Mutating a nanobody against a DUF3781 domain-containing protein

The target, from a DUF3781 domain-containing protein of Cytophagales: MKTIEIIQKEQIRDLKFCKKEVLSDEMAIRRRNFDLMRAQALGNLLKSKVNITFETADEKAYQVNTTVWAVGTEFICLKSDIHIPINSIREVD

The starting nanobody (VHH): EVQLVESGGGVVQPGGSLRLSCVASRIISSNQFFAWYRQTPGNQRDWLATIRNGAIADYADSVKGRFTVSRDNAKNTVYLQMNSLRPEDTALYYCRDSTYDYWGQGTLVTVSS

Predicted structure:
């Protein structure tokens, strides 16, 4: 069981990511994509925050509670132009 | 694919103003958010400002109050109004499509007497 460190979104700028997909299950990847699209809609419509759990290149796990501004092809965009690679995201609540 | 072309850079005296433009090659929609960055030699690109659809904008503390980002969707253009310029604002300024992670080639701003 990995320990998840809770951080502020501004701390993400200093983190290093790799380009490898962190989920091994195709259904989990599809669920993540649906959850991200819902998070974007809730953020844009209601300014609602979600919990995003993600991994960095050193395989540490972090969680941030924030609004998803946009879901792009390879990255999500948060406030202050902070980006997280989609393939590094484990879960979106 | 989006191409971004910045313009409006130049040489200006301290205390002066410039307006940078960033023209996107495709229709700008509510799903495309844009940002301005700047870079000096040997350093990382610094985030300056982001604009969502409409007037919703966010700024780095170093430029808040001096820089204003805006957009004109009819012209597929994003602007950066820079006031009260200082020598430390000298940099190559980049426009970024934050949603899809496309970058322009940059426009140079030099602030010197």
């Amino acid at each position: 069981m990995k320990t998840i460190e809770i951080i502020q979104k501004e701390q993400i700028r200093d983190l290093k990511f790799c380009k490898k997909e962190v989920l091994s299950d195709e259904m989990a990847i599809r669920r993540r994509n649906f959850d991200l699209m819902r998070a974007q809609a809730l953020g844009n419509l209601l300014k609602s925050k979600v919990n995003i759990t993600f991994e960095t290149a050193d395989e540490k796990a972090y969680q941030v509670n924030t609004t998803v501004w946009a879901v792009g092809t390879e990255f999500i965009c948060l406030k202050s132009d902070i980006h997280i690679p989609i393939n590094s995201i484990r879960e979106v609540d | 694919e989006v191409q971004l072309v910045e313009s409006g850079g130049g040489v200006v005296q301290p205390g002066g103003s410039l307006r940078l433009s960033c023209v996107a090659s495709r229709i700008i929609s509510s799903n495309q958010f844009f940002a301005w960055y700047r870079q000096t030699p040997g350093n990382q690109r610094d985030w300056l400002a982001t604009i969502r659809n409409g007037a919703i904008a966010d700024y780095a503390d170093s430029v808040k109050g001096r820089f204003t980002v805006s957009r004109d969707n009819a012209k597929n253009t994003v602007y950066l109004q820079m006031n009260s310029l200082r020598p430390e604002d000298t940099a190559l300024y980049y426009c970024r499509d934050s949603t899809y992670d496309y970058w322009g080639q940059g426009t140079l701003v030099t602030v010197s007497s």

The site lay mainly on the target's strands and connecting loops, with Asn44 on a nearby helix. Numbering is sequential along each chain, not by an antibody scheme. Target Asp81 formed a salt bridge with binder Arg96 and hydrogen bonds with binder Tyr37 and Ser98. Binder Phe33 and Arg52 rested against target Trp69, while binder Arg52 and Asp58 hydrogen-bonded to target Asn44 and Ser80, respectively.

All structures and binding outcomes here were computed, not measured. Each mutant was made from, and compared with, the incumbent, the best design so far.

1. D58G/S98N/Y100R reduced predicted binding. In the incumbent, Asp58 hydrogen-bonded to target Ser80, Ser98 linked target Asp81 and the His83 backbone, and Tyr100 lay against target Gly72. Glycine had no side chain to replace the aspartate's, but the mutant could not be placed reliably, so its contacts were unknown.

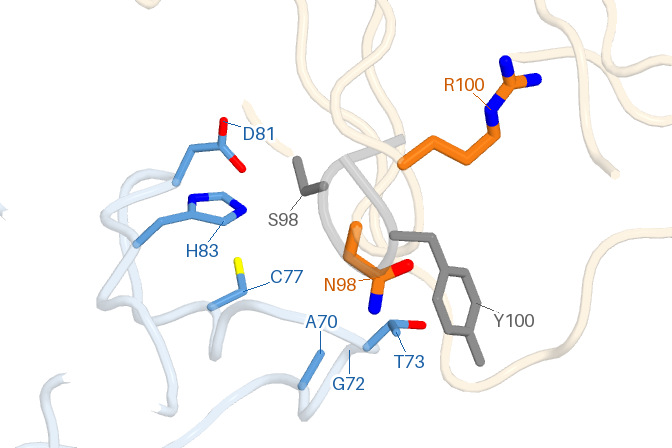
S98N and Y100R laid onto the incumbent's pose, with old side chains gray, new ones orange and target residues, including Gly72, Asp81 and His83, blue. Here and below, any dashes link polar atoms that lie close in one sampled model; the text goes by what most predictions agree on, which may be fewer bonds.

2. Predicted binding was also reduced by R96S/S98Y/Y100Q. All three mutations fell in CDR3, and no dependable complex emerged. Serine at 96 lacked the charge to form a salt bridge with target Asp81, and tyrosine at 98 may have crowded the same spot.

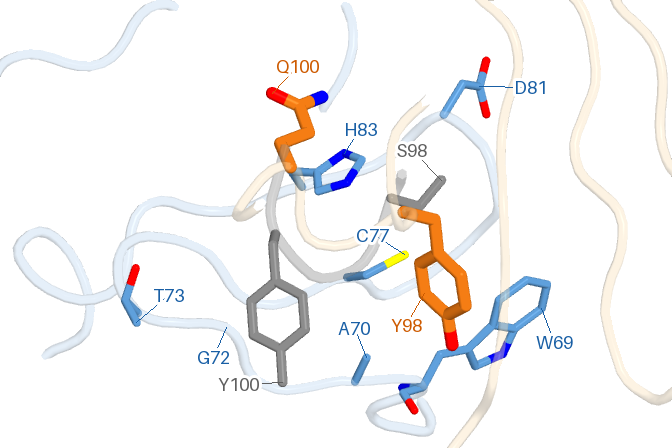
S98Y and Y100Q beside target Gly72, Asp81 and His83.

3. With F33D/R96P/Y100L, predicted binding was reduced. The binding geometry was uncertain, but two costs seemed plausible. Aspartate put a charge where the CDR1 phenylalanine had covered target Trp69 and Ala70, and proline removed the positive partner of target Asp81.

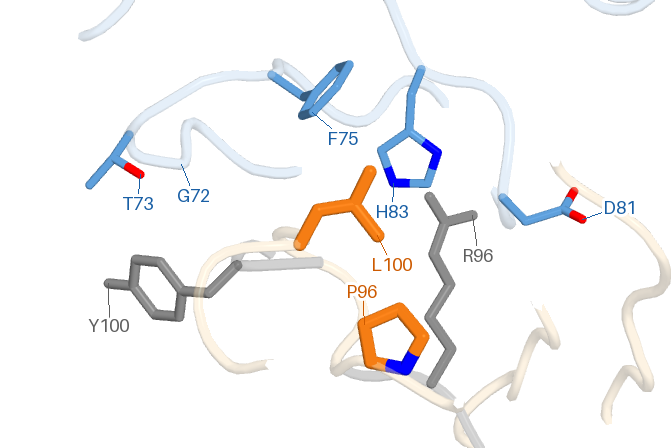
Y100L and R96P with target Gly72, Phe75, Asp81 and His83.

4. The mutant T50V/D58G/S98A had reduced predicted binding. Binder Thr50, in CDR2, had only grazed the target, whereas Asp58 and Ser98 had hydrogen-bonded to target Ser80 and Asp81. Each mutation removed a polar group, a possible explanation that could not be checked without a trustworthy structure.

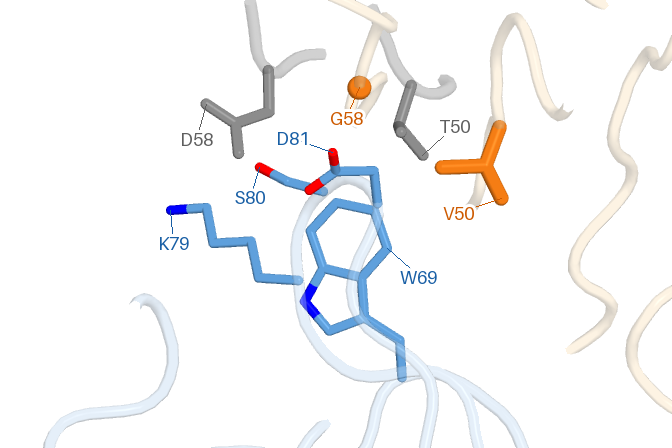
D58G and T50V near target Trp69, Lys79, Ser80 and Asp81.

5. F33M/S98Y reduced predicted binding, leaving the starting design as the incumbent. Methionine kept binder position 33 hydrophobic, while tyrosine replaced the small serine beside target Asp81 with a bulky ring. The latter looked more disruptive, but the mutant's placement was unresolved and neither mutation was tested alone.

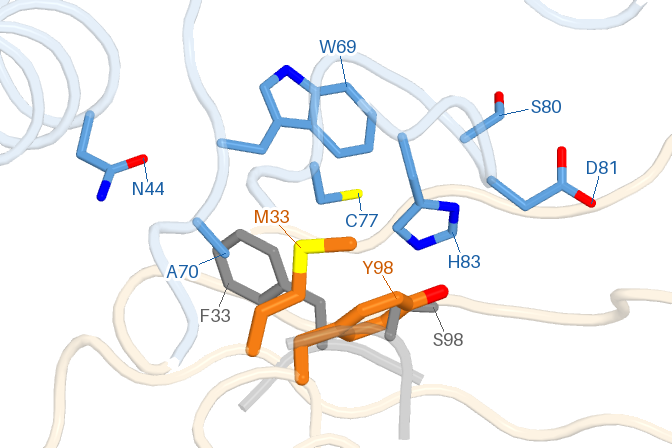
S98Y and F33M among target Trp69, Ala70, Asp81 and His83.

6. F33L/T50N improved predicted binding and became the incumbent. Binder Leu33 kept the contacts with target Trp69 and Ala70 and also reached Cys77, suggesting that its branched shape suited this hydrophobic patch. Where threonine had hardly touched, binder Asn50 met target Trp69 and hydrogen-bonded to Asp81. Elsewhere, binder Arg52 gained a hydrogen bond to the target's Gly43 backbone and binder Ile56 met target Trp69, although binder Ala35, Trp47 and Asp101 lost contact with target Asp81, Arg13 and Phe75, respectively. Either mutation could have supplied the gain.

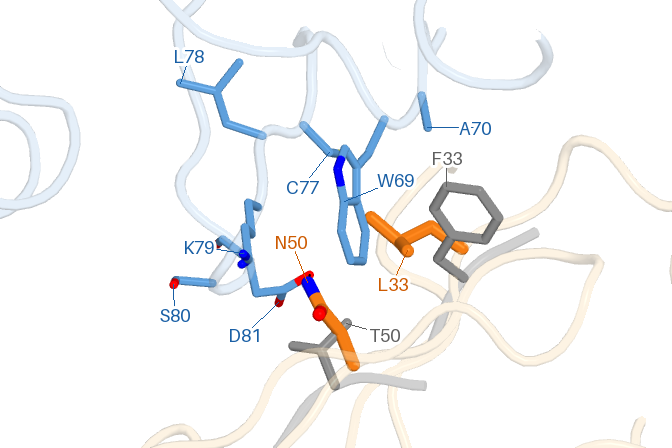
F33L and T50N facing target Trp69, Ala70, Cys77 and Asp81.

7. Predicted binding was greatly reduced by R52Y/S98H. Binder Arg52, in CDR2, had lain along target Trp69 while hydrogen-bonding to Gly43 and Asn44. A rigid tyrosine probably could not do both, and histidine was much larger than the serine it replaced. No reliable arrangement was found.

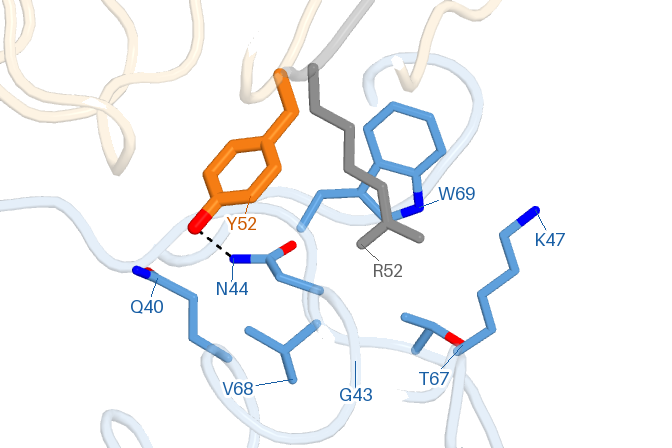
R52Y beside target Gly43, Asn44 and Trp69.

8. With A55D/Y100M/D101N, predicted binding was improved, and all three mutations were carried forward. Binder Asn101 settled against target Phe75, where aspartate had made no lasting contact, perhaps because a neutral amide was easier to place beside an aromatic ring. Binder Met100 only brushed target Thr73, against which the incumbent's tyrosine had rested, and position 55 held no steady contact before or after. The individual contributions were not separable.

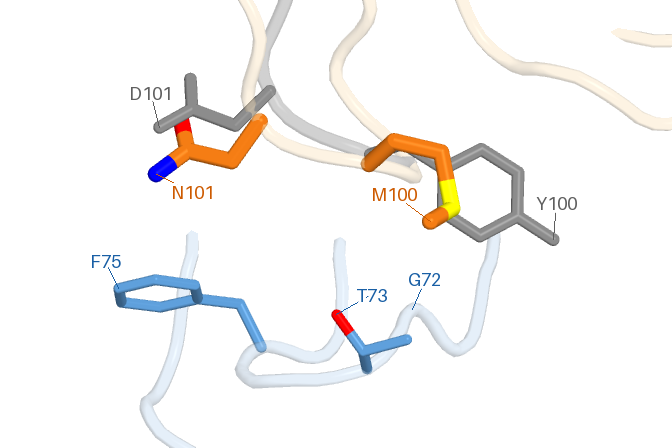
Y100M and D101N with target Gly72, Thr73 and Phe75.

9. N50E/R52K/S98A sharply reduced predicted binding. Binder Lys52 preserved the contacts with target Asn44 and Trp69, and Glu50 made hydrogen bonds to the target backbone at Ser80 and Asp81. Binder Ala98, however, lost serine's bonds to target Asp81 and His83, and binder Arg96 slipped off that histidine. These losses, and a new negative charge near target Asp81, may have outweighed the added bonds.

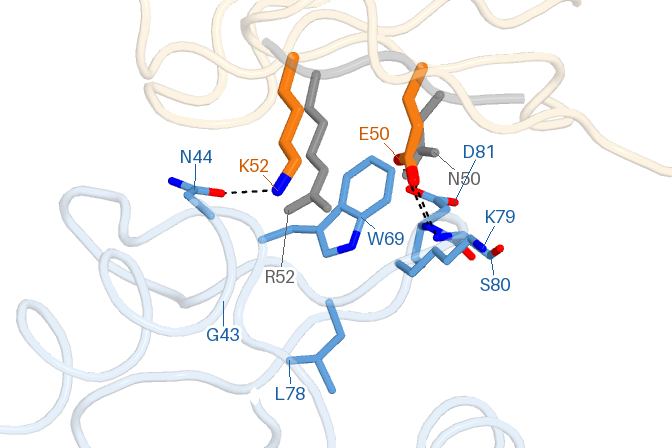
N50E and R52K near target Asn44, Trp69, Ser80 and Asp81.

10. For R52F/R96D/S98R, predicted binding was again greatly reduced. Binder Phe52 could not supply arginine's hydrogen bond to target Asn44, and binder Asp96 would be expected to repel target Asp81. An arginine at 98 evidently did not compensate, and the complex was poorly defined.

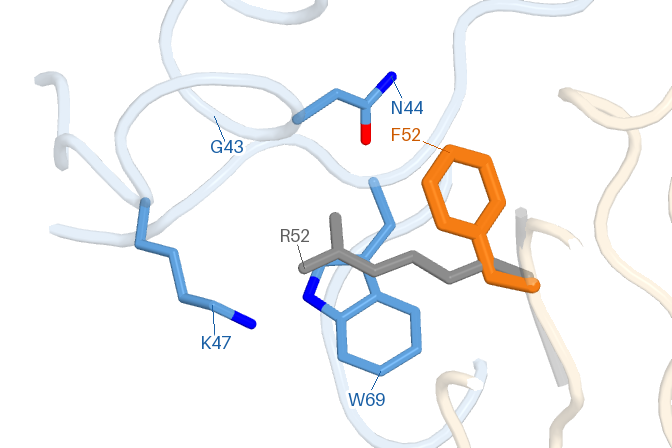
R52F laid onto the incumbent's pose, with target Gly43, Asn44, Lys47 and Trp69.

11. L33I/D58Y/T99V reduced predicted binding. Binder Tyr58 lay against target Trp69 and Lys79 but lacked aspartate's hydrogen bonds to Ser80. Target Ala70 lost its contact with binder position 33 and was only skimmed by Val99, where threonine had fitted closely. The added aromatic contact apparently did not repay these losses.

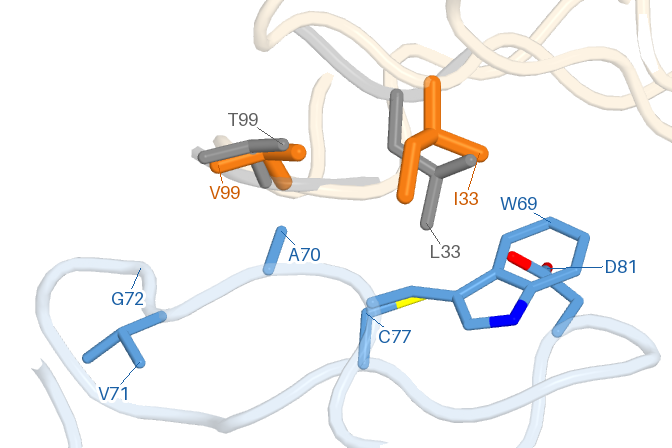
L33I and T99V beside target Trp69, Ala70, Val71 and Cys77.

12. Predicted binding was strongly reduced in N50I/N53L/I56G. Binder Ile50 still touched target Trp69 and Asp81, but offered the carboxylate only hydrocarbon, which was probably unfavorable. Binder positions 53 and 56 lost their faint contacts with target Asn44 and Trp69. Despite a new hydrogen bond from binder Arg96 to target His83, packing loosened at target Cys77, Lys79 and Ser80.

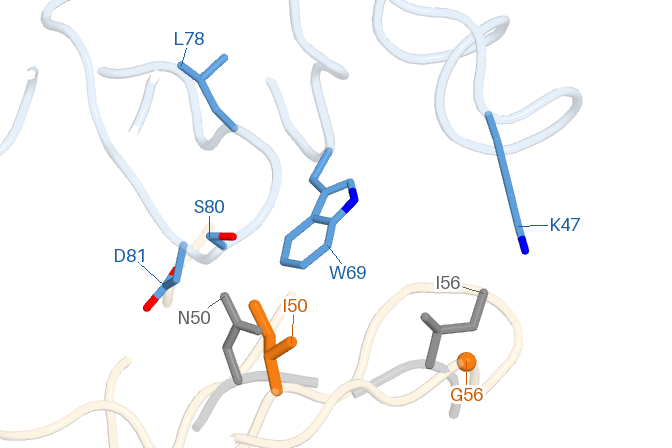
N50I and I56G with target Trp69, Ser80 and Asp81.

13. The mutant L33P/N53S/I56V showed reduced predicted binding. Leucine had spanned target Trp69, Ala70 and Cys77, whereas the shorter proline reached only Ala70, and binder Ser53 lost a light touch on target Asn44. Binder Val56 sat closer against target Trp69 than isoleucine had, seemingly too little to offset the losses.

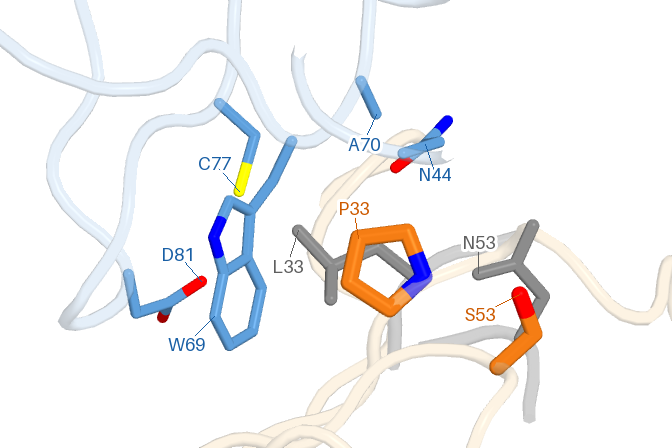
L33P and N53S near target Asn44, Trp69, Ala70 and Cys77.

14. D58E/S98T greatly reduced predicted binding. Both mutations kept the functional group and added just one carbon, yet the mutant had no convincing placement. This suggested that the hydrogen bonds to target Ser80, or those to Asp81 and His83, depended on exact side-chain length and shape.

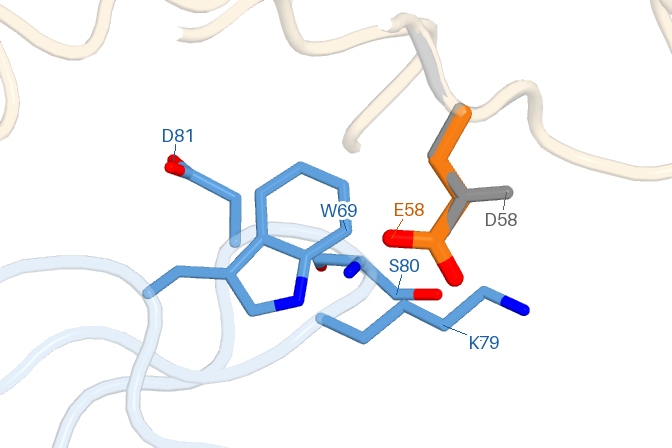
D58E laid onto the incumbent's pose, with target Trp69, Lys79, Ser80 and Asp81.

15. With D58P/R96K/T99S, predicted binding was severely reduced. Proline could not reproduce aspartate's bonds to target Ser80, lysine kept the charge but not the forked shape that arginine offered target Asp81, and serine presented less surface to target Ala70. The modelled complex was too uncertain to show which mattered.

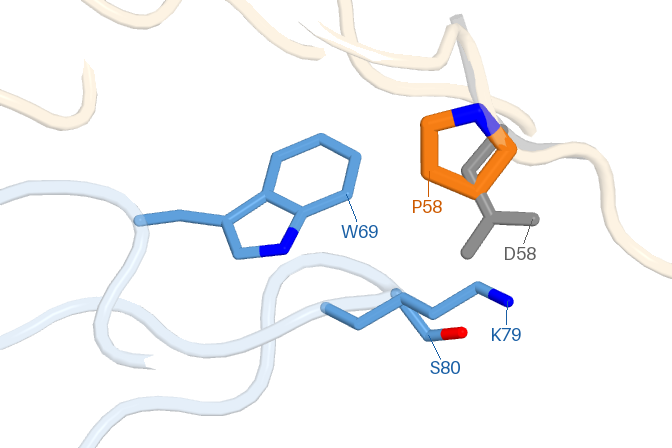
D58P laid onto the incumbent's pose, beside target Trp69, Lys79 and Ser80.

16. S30A/N50S/A57T improved predicted binding and became the incumbent. Binder Ser50 touched target Trp69 and Asp81 more lightly than asparagine had, while binder Thr57 began to brush that tryptophan and binder Asp58 came to rest against it. Binder position 30 made no stable contact in either form. A smaller residue at 50 may have let CDR2 settle, but these modest shifts did not clearly explain the gain.

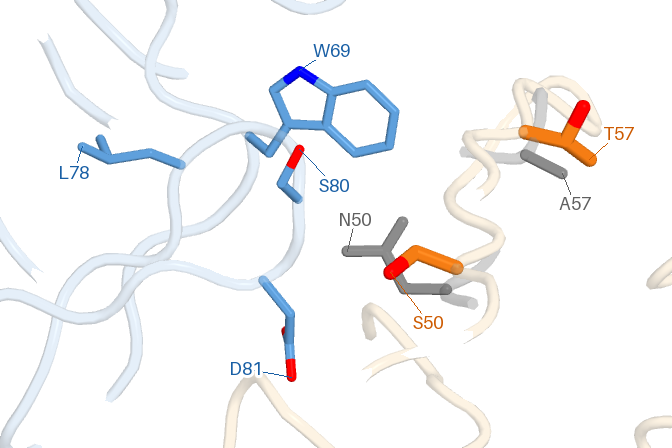
N50S and A57T facing target Trp69, Ser80 and Asp81.

17. Predicted binding was greatly reduced by S50T/R52L. Binder Thr50 made fuller contact with target Trp69, but Leu52 lost arginine's hydrogen bond to target Asn44 and scarcely reached either residue. Loss of the long, polar side chain seemed the likelier cause, though threonine could have contributed.

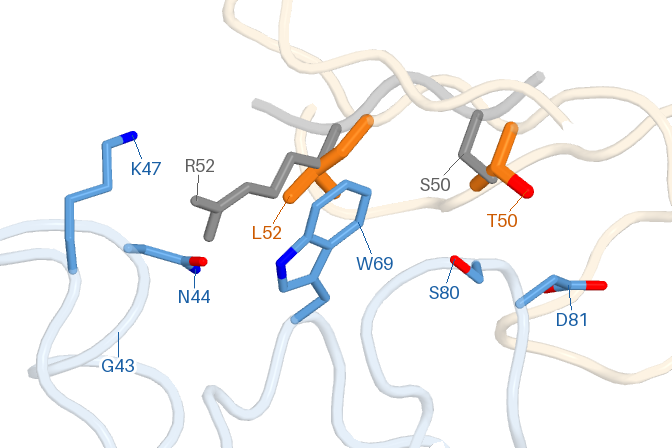
R52L and S50T with target Asn44, Trp69 and Asp81.

18. R96P/S98T sharply reduced predicted binding. Binder Pro96 made no lasting contact, and Thr98 hydrogen-bonded to target His83 but not to Asp81. That aspartate thus lost both its salt bridge and a hydrogen bond, which a new contact between binder Asn31 and target Asn44 apparently could not replace.

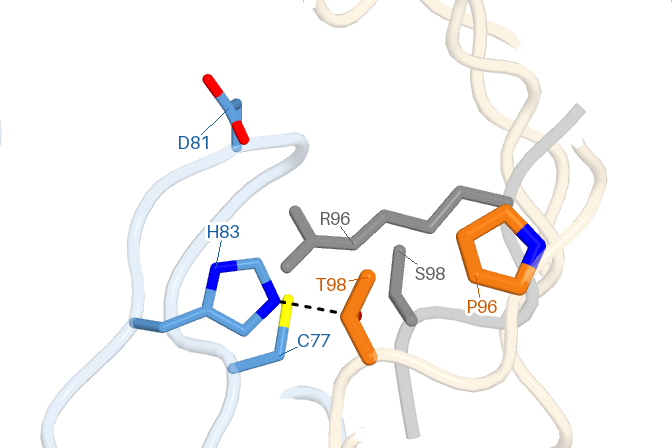
S98T and R96P beside target Cys77, Asp81 and His83.

The best design was mutant 16, which differed from the start by S30A/F33L/T50S/A55D/A57T/Y100M/D101N. Its predicted binding was greatly improved over the start, and its interface was modelled with moderate confidence.

Its sequence was: EVQLVESGGGVVQPGGSLRLSCVASRIISANQLFAWYRQTPGNQRDWLASIRNGDITDYADSVKGRFTVSRDNAKNTVYLQMNSLRPEDTALYYCRDSTMNYWGQGTLVTVSS

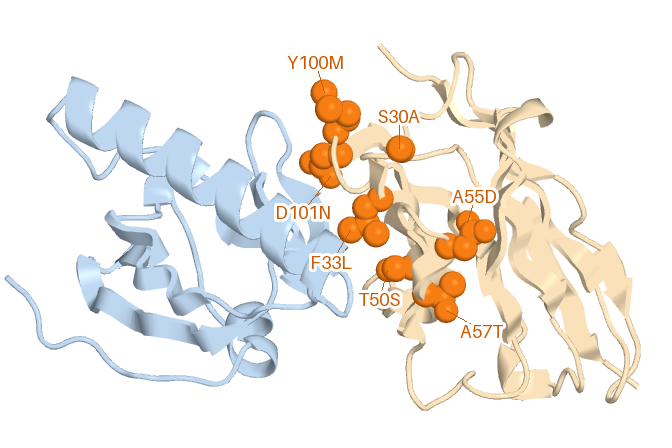
The whole final complex, with the target pale blue, the binder pale orange and side chains that differ from the start as orange spheres.

The predictions favored a binder that surrounded target Asp81 with complementary groups: Arg96 for the salt bridge, a small Ser98 hydrogen-bonding to both the aspartate and the target's His83 backbone, and framework Tyr37 and Trp47 alongside. In CDR2 they favored a long Arg52 spanning target Asn44 and Trp69, and a short, acidic Asp58 bonding to target Ser80. Every mutant that altered binder position 52, 58, 96 or 98 had reduced predicted binding, even with conservative replacements, although none of these positions was changed alone.

Around that polar core, the favored combinations had leucine at binder position 33 covering target Trp69, Ala70 and Cys77, serine or asparagine at 50, and a neutral asparagine at 101. Binder Ile56, Thr99 and Met100 completed the final packing, against target Trp69, Ala70 and Thr73, respectively. The predictions argued against combinations that placed a negative charge or a bulky side chain at binder position 50 or bulk at 98, stripped target Asp81 of its partners, or traded the core's hydrogen bonds for extra packing.